Student: The target is a palmitoyl-protein hydrolase from Pancrustacea: MRLAFDLLKSRIESIIAKEISNGIPAQRIVLGGFSQGGALALYAGLTGLYTLGGVIALSCWLPLHKEFNCSGKESVPVLQLHGDCDPVVPYRWGQLSSTTLKNSLRNHEFKTYEGLAHQSSKEELDDVKIFLSKVLKP

The starting nanobody, numbered sequentially along its chain, is: QVQLVETGGGLVQPGGSLKLSCAASGSTISEYFVGWYRQAPGKQRELVATMTAQGGTDSEDSVKGRFTISRDNAKNTVYLQMNSLKPEDTAVYYCNAADLDWDPYEYWGQGTQVTVSS

Here is the predicted structure of the unmutated complex.
């Protein structure tokens, strides 16, 4: 599992590098994902080469919590979103991840959606739009 | 495999104190998220207090200032010091140890009853 996430992190960083070479600064790039994709977004976004404009973490956990080190990324905005009825990625894993993230980051928000399972919702996506408006200002 | 056993529950009067212990066996939990959860009759299990692998702590607003989570790595044991107990703290208290790795997993104790009543 760890090796697969390292390979995927490298692929994510190659995509980011291509966007930068096309003239988009790293601070205008937001990385997001759902479930394991959200775990990858947290890992790549907070431990990678670039200081991004933000990370959006949907219904997921912070992998490698024992070794987590976001040195140099403390100001990267992070939005976690999680349904409190999620049986696939238990809500408490989002809560535990939030504890580590808020102790390490200056700009961290964890939003809870009552009654939501392992799925997305309109309310959730509206909150993502609000977050994007804040971190991608002109 | 990790096995968790809670002790220290019981009957206590309002304003009293209890210290819960969660002894772990089978493997070391010093690098796990550890936490205490509680479940009152007819309610969902809720987080009470947690400690990260790095020693950072957090707790539910209703218990802040009254409950303190700690651990003793030499004894492979997690504690919950509960002060200024109230009747609404009555619940079964569960210990949890979670390893949020790439294949995340967790372990639960069987629970210990805390009853706060005059």

Tutor: All structures and binding effects here are computed rather than measured, and may be mistaken.

Student: Does a design with F33K, G56F, L100N and D101E fit the target better?

Tutor: No, predicted binding is far worse, with no reliable bound arrangement. In the starting design, CDR1's F33 rests on the target's H65 and L96, while CDR3's L100 nestles among W61, H65, W93 and L96. Polar replacements probably suit that largely greasy surface poorly, but four simultaneous changes leave the blame unassigned.

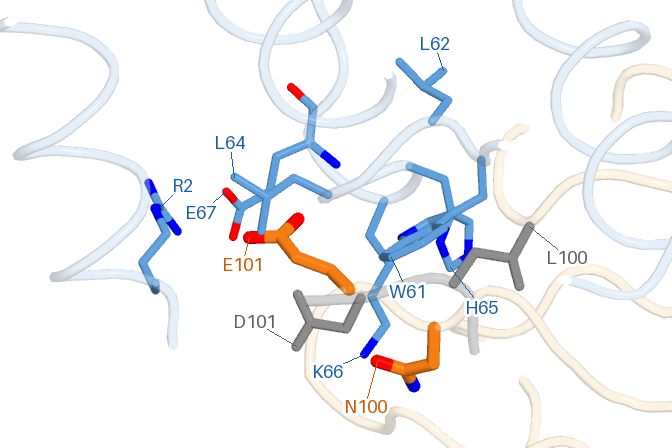
L100N and D101E overlaid on the starting pose near target W61, L64 and H65, with old side chains gray, new ones orange and target residues blue. Dashes in these pictures mark polar contacts in a single prediction; some don't hold up in repeat predictions, and the text doesn't count them.

Student: Would E31Q, Y32Q, D101L and E106Y hurt how the nanobody sticks?

Tutor: Yes, they are predicted to hurt badly, leaving no dependable complex. Three acidic side chains disappear, including CDR3's E106, which forms a salt bridge with the target's R92 and a hydrogen bond with its W93. Tyrosine cannot supply that charge, though the other changes may matter too.

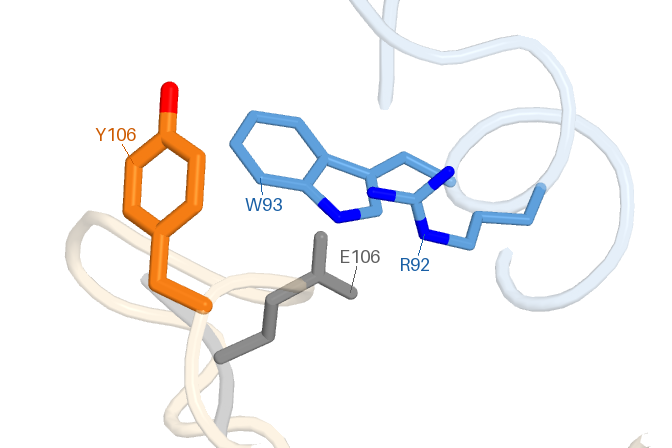
E106Y overlaid on the starting pose beside target R92 and W93.

Student: What does E106R alone do to affinity?

Tutor: It sharply reduces predicted affinity, and the binder's placement becomes uncertain. Arginine puts a positive charge where glutamate paired with the target's positive R92, so attraction likely turns into repulsion. The starting design remains the baseline.

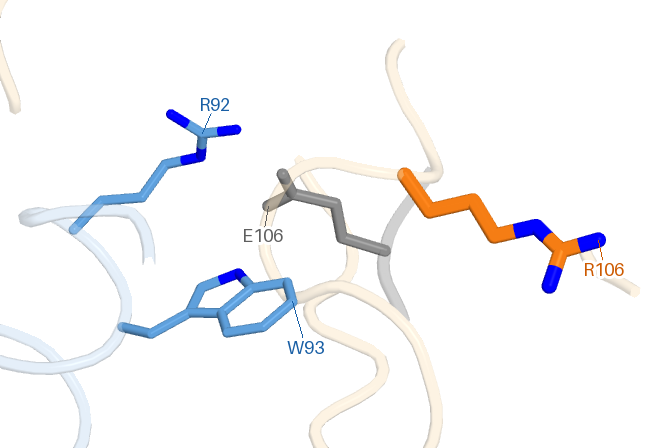
E106R overlaid on the starting pose next to target R92 and W93.

Student: Do F33Y and A53P improve complementarity?

Tutor: Yes, modelled binding improves, and this design becomes the baseline. Y33 keeps the ring against the target's H65 and L96, and its hydroxyl adds a hydrogen bond to T100. In CDR2, P53 settles against the target's H65, which alanine only grazed. Either gain could outweigh the contacts that the binder's E31 and Q54 lose at target K66.

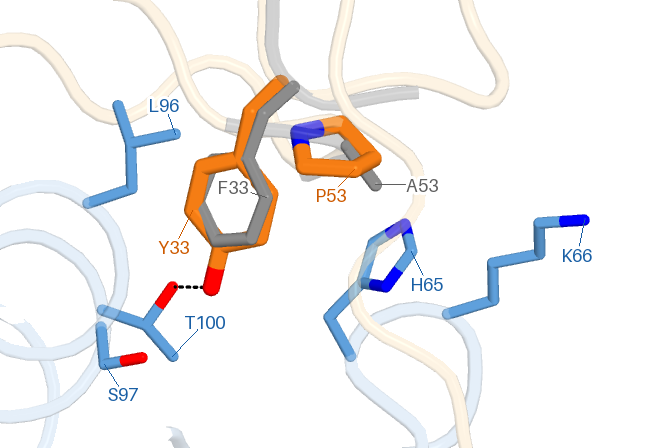
F33Y and A53P with target H65, K66, L96 and T100.

Student: Would P104W in CDR3 weaken the hold?

Tutor: Yes, it is expected to, so we keep proline. Tryptophan touches the same target residues, W61 and W93, but the binder's L100 loses its backbone hydrogen bond to target L64. Despite some new contacts elsewhere, the bulkier residue may disturb a loop shape that proline supports.

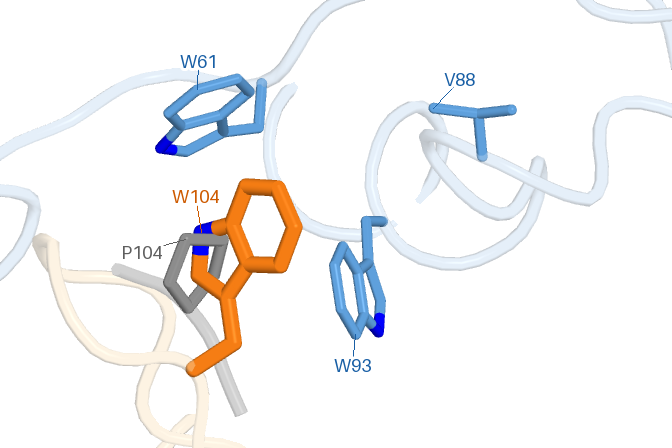
P104W beside target W61, V88 and W93.

Student: How do Y33F, D58F, D99R and D101Y affect affinity?

Tutor: Predicted affinity falls steeply, and no convincing complex emerges. The binder's D58 and D99 form salt bridges with the target's K102 and K66, respectively. Neither replacement can do that, and R99 would bring like charges together. The hydroxyl at position 33 goes too, so several causes are plausible.

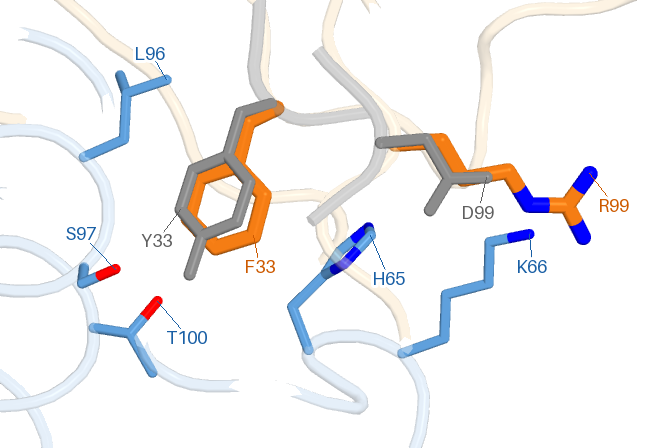
Y33F and D99R overlaid on the baseline pose near target H65, K66 and T100.

Student: Do E31D and Y33F make a better match?

Tutor: No, computed binding worsens. F33 still lies against the target's H65 and L96 but cannot hydrogen-bond to T100. D31 trades glutamate's salt bridge with target K66 for simple contact, and its backbone bonds to H65. The result is consistent with a useful tyrosine hydroxyl, without isolating it.

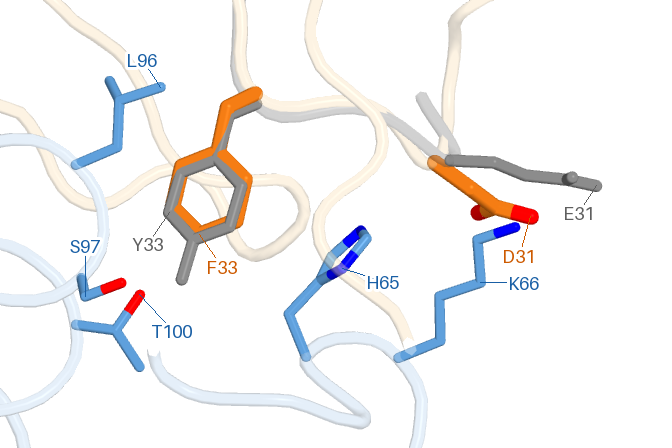
Y33F and E31D with target H65, K66, L96 and T100.

Student: Would Y33H with W102F hurt?

Tutor: Yes, the prediction is weaker binding. H33 keeps the target's L96 but loses H65 and the bond to T100. In CDR3, F102 keeps the target's F5, Y43 and P63 but no longer reaches R2 or L64. Both rings are smaller, and either loss of coverage could be responsible.

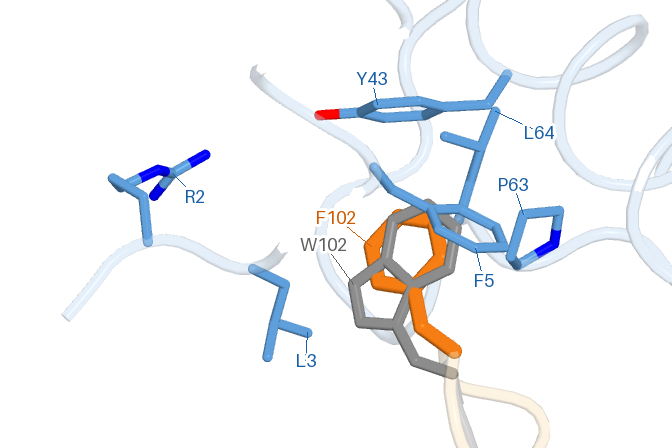
W102F among target R2, F5, Y43, P63 and L64.

Student: What does G56V in CDR2 do to affinity?

Tutor: It raises predicted affinity, giving a new baseline that also carries Y33 and P53. Glycine only brushes the target's T99 and N103, whereas valine sits against N103. A compact side chain seems to fill spare room, even though the binder gives up some contact with target Q95 and T99.

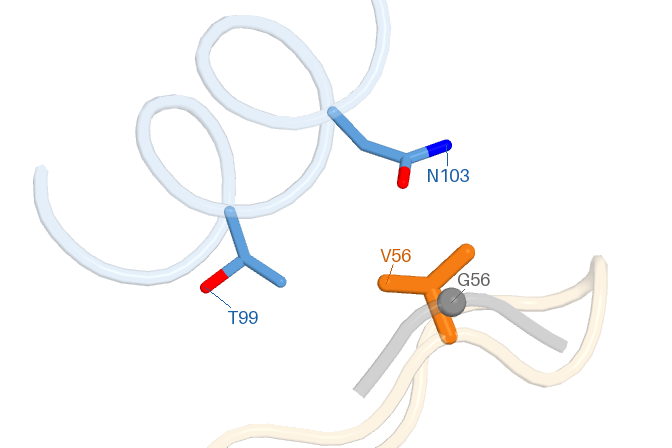
G56V next to target T99 and N103.

Student: Do N96T, L100V, D101E and P104R improve the fit?

Tutor: No, modelled binding is much worse, with no trustworthy docking position. The binder's L100 leans on the target's W93 and L96, and its backbone bonds to L64 and H65. Valine is shorter and branches nearer the backbone, so it may fit poorly. Arginine also replaces the proline lying against target W61 and W93, and these effects cannot be separated.

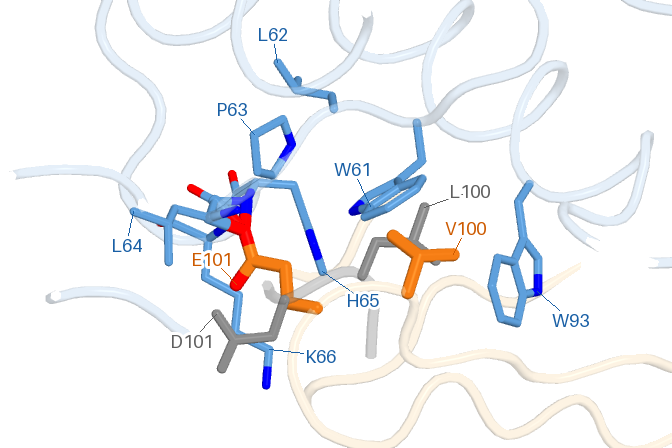
L100V and D101E near target W61, L64, H65 and W93.

Student: Would Y33K by itself hurt binding?

Tutor: Yes, severely, according to the prediction, which finds no settled binding mode. A flexible, charged lysine replaces the ring covering the target's H65 and L96. Phenylalanine also lacks the bond to target T100 yet still gives a complex, so losing the ring or adding the charge is the likelier problem.

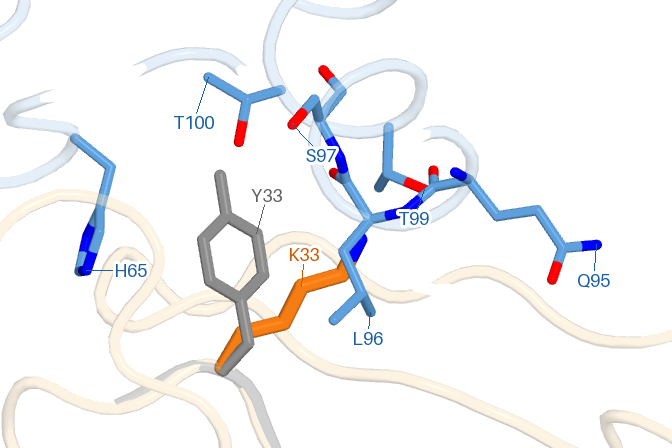
Y33K overlaid on the baseline pose near target H65, L96 and T100.

Student: Where do T52E, N96D, L100R and P104R take affinity?

Tutor: Far down in the prediction, with no credible bound structure. All four introduce charge, and two replace nonpolar residues that meet the target's W93. Burying arginines there is probably costly, although the two new acids could contribute.

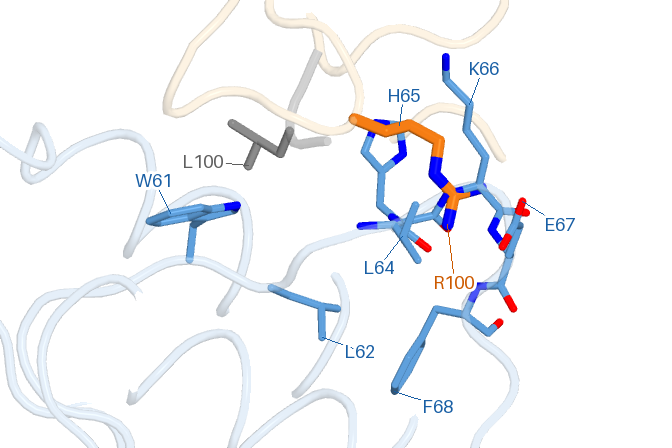
L100R overlaid on the baseline pose near target W61, L64, H65 and K66.

Student: Does L100H alone improve complementarity?

Tutor: No, predicted binding worsens greatly, and the complex becomes doubtful. Histidine could in principle make the same backbone bonds to the target's L64 and H65. That points to the side chain: a flat, polar ring seems a poor substitute for leucine against target W93 and L96.

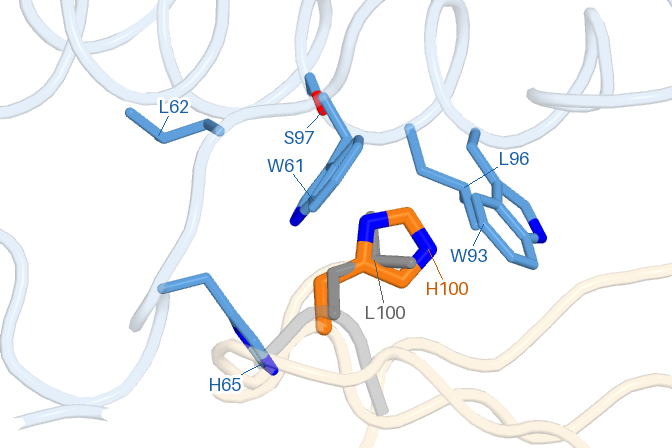
L100H among target W61, H65, W93 and L96.

Student: Would T52Q in CDR2 loosen the grip?

Tutor: Yes, it is predicted to. Threonine rests on the target's T99, while glutamine hydrogen-bonds to that residue's backbone and touches T100. However, the binder's V56 loses its contact with target N103. The longer side chain may displace its neighbor, costing more than the new bond earns.

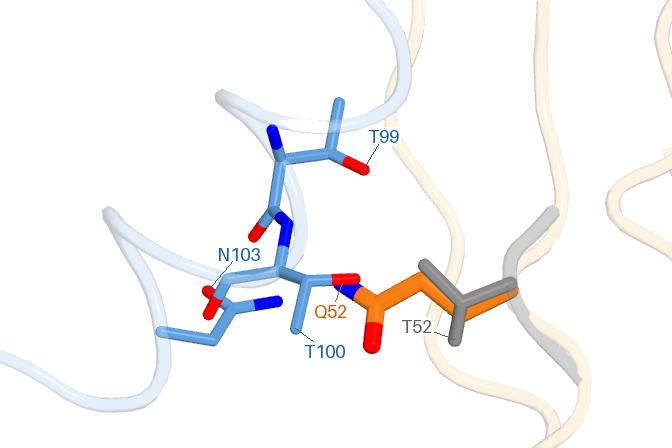
T52Q with target T99, T100 and N103.

Student: What does E106Y do to affinity on its own?

Tutor: It lowers expected affinity drastically, leaving the binder without a well-defined position. Tyrosine might stack against the target's R92 or W93, but it cannot reproduce glutamate's salt bridge. Since a neutral ring and a positive arginine both fare so poorly, the negative charge probably matters.

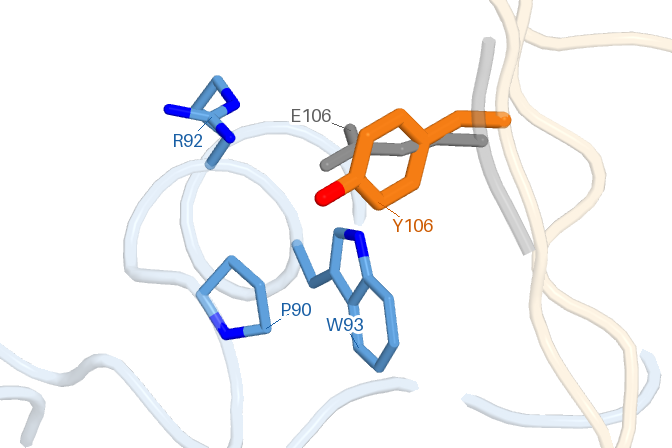
E106Y beside target P90, R92 and W93.

Student: Do Y33H, V56N, D101L and E106L suit the target better?

Tutor: No, computed binding is far worse, and no firm arrangement appears. The acid facing the target's R92 is gone again, along with the tyrosine that bonds to T100 and the valine against N103. The binder's D101 bonds to target W61 through its backbone, so its side chain's role remains unclear. The G56V design stays the baseline.

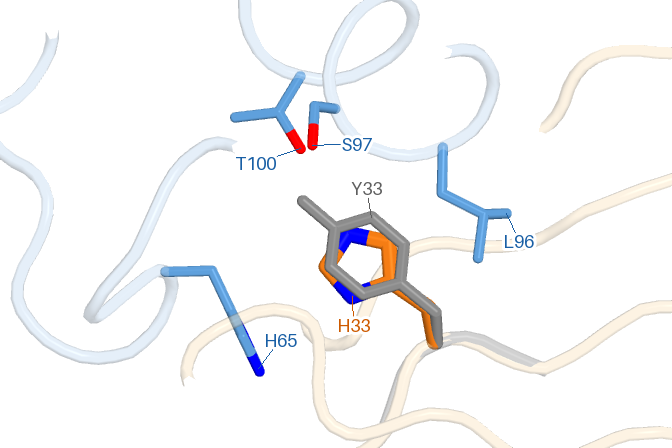
Y33H overlaid on the baseline pose near target H65, L96 and T100.

Student: Would E31D, Q54R, T57V and W102E hurt binding?

Tutor: No, they are predicted to help, and all four are kept. In CDR2, R54 hydrogen-bonds to the backbone of the target's F68, where glutamine only skimmed H65. V57 makes slight contact with target T99, which V56 now leans on as well. D31 stays against target K66 and adds a backbone bond to H65.

E102 gives up tryptophan's broad contact with the target's M1, R2, Y43, P63 and L64. Instead it lies against A4 and F5 and bonds to F5's backbone. The new hydrogen bonds may compensate, but no single change can take the credit, and E31D also appears in an earlier design that fares worse.

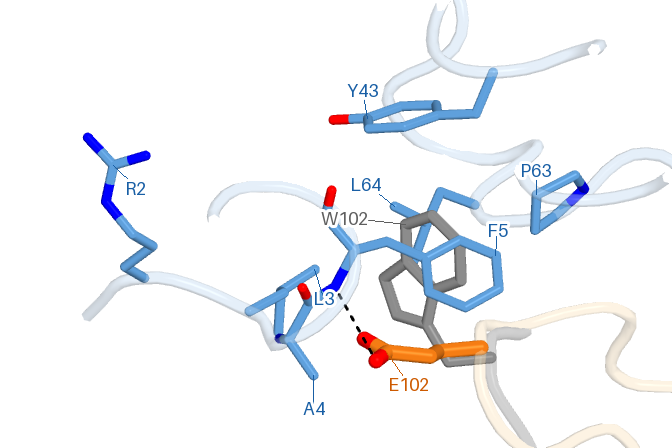
W102E near target R2, A4, F5, Y43 and P63.

Student: Which design is best overall?

Tutor: This last one, which has a confidently modelled interface and is predicted to bind far better than the start. It carries E31D, F33Y, A53P, Q54R, G56V, T57V and W102E: QVQLVETGGGLVQPGGSLKLSCAASGSTISDYYVGWYRQAPGKQRELVATMTPRGVVDSEDSVKGRFTISRDNAKNTVYLQMNSLKPEDTAVYYCNAADLDEDPYEYWGQGTQVTVSS

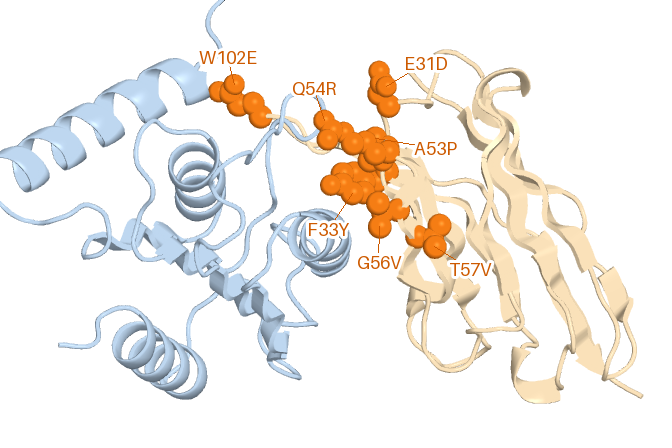
The whole final complex, with the target pale blue, the binder pale orange and side chains that differ from the start as orange spheres.

Student: So what does this target want from a binder?

Tutor: The predictions favor a nonpolar center with well-placed polar partners around it. In CDR3, that means leucine at 100 and proline at 104 against the target's W61 and W93, with the loop's backbone bonded to W61, L64 and H65. They favor glutamate at 106 for the target's R92, which the framework's Y37 and W108 also touch. The binder's D99 pairs with target K66, though it is never changed alone.

At binder position 33 they favor an aromatic ring over target H65 and L96, preferably tyrosine, which reaches T100. In CDR2, compact T52 and V56 suit the target's T99 and N103. The binder's P53, R54 and E102 belong to improved designs, but their individual value is unknown, and position 102 evidently need not be aromatic.

The predictions argue against removing the acid at 106, putting lysine at 33 or a polar residue at 100, and placing tryptophan at 104 or glutamine at 52. A larger side chain or an extra hydrogen bond appears to be a poor trade when it disturbs neighboring contacts.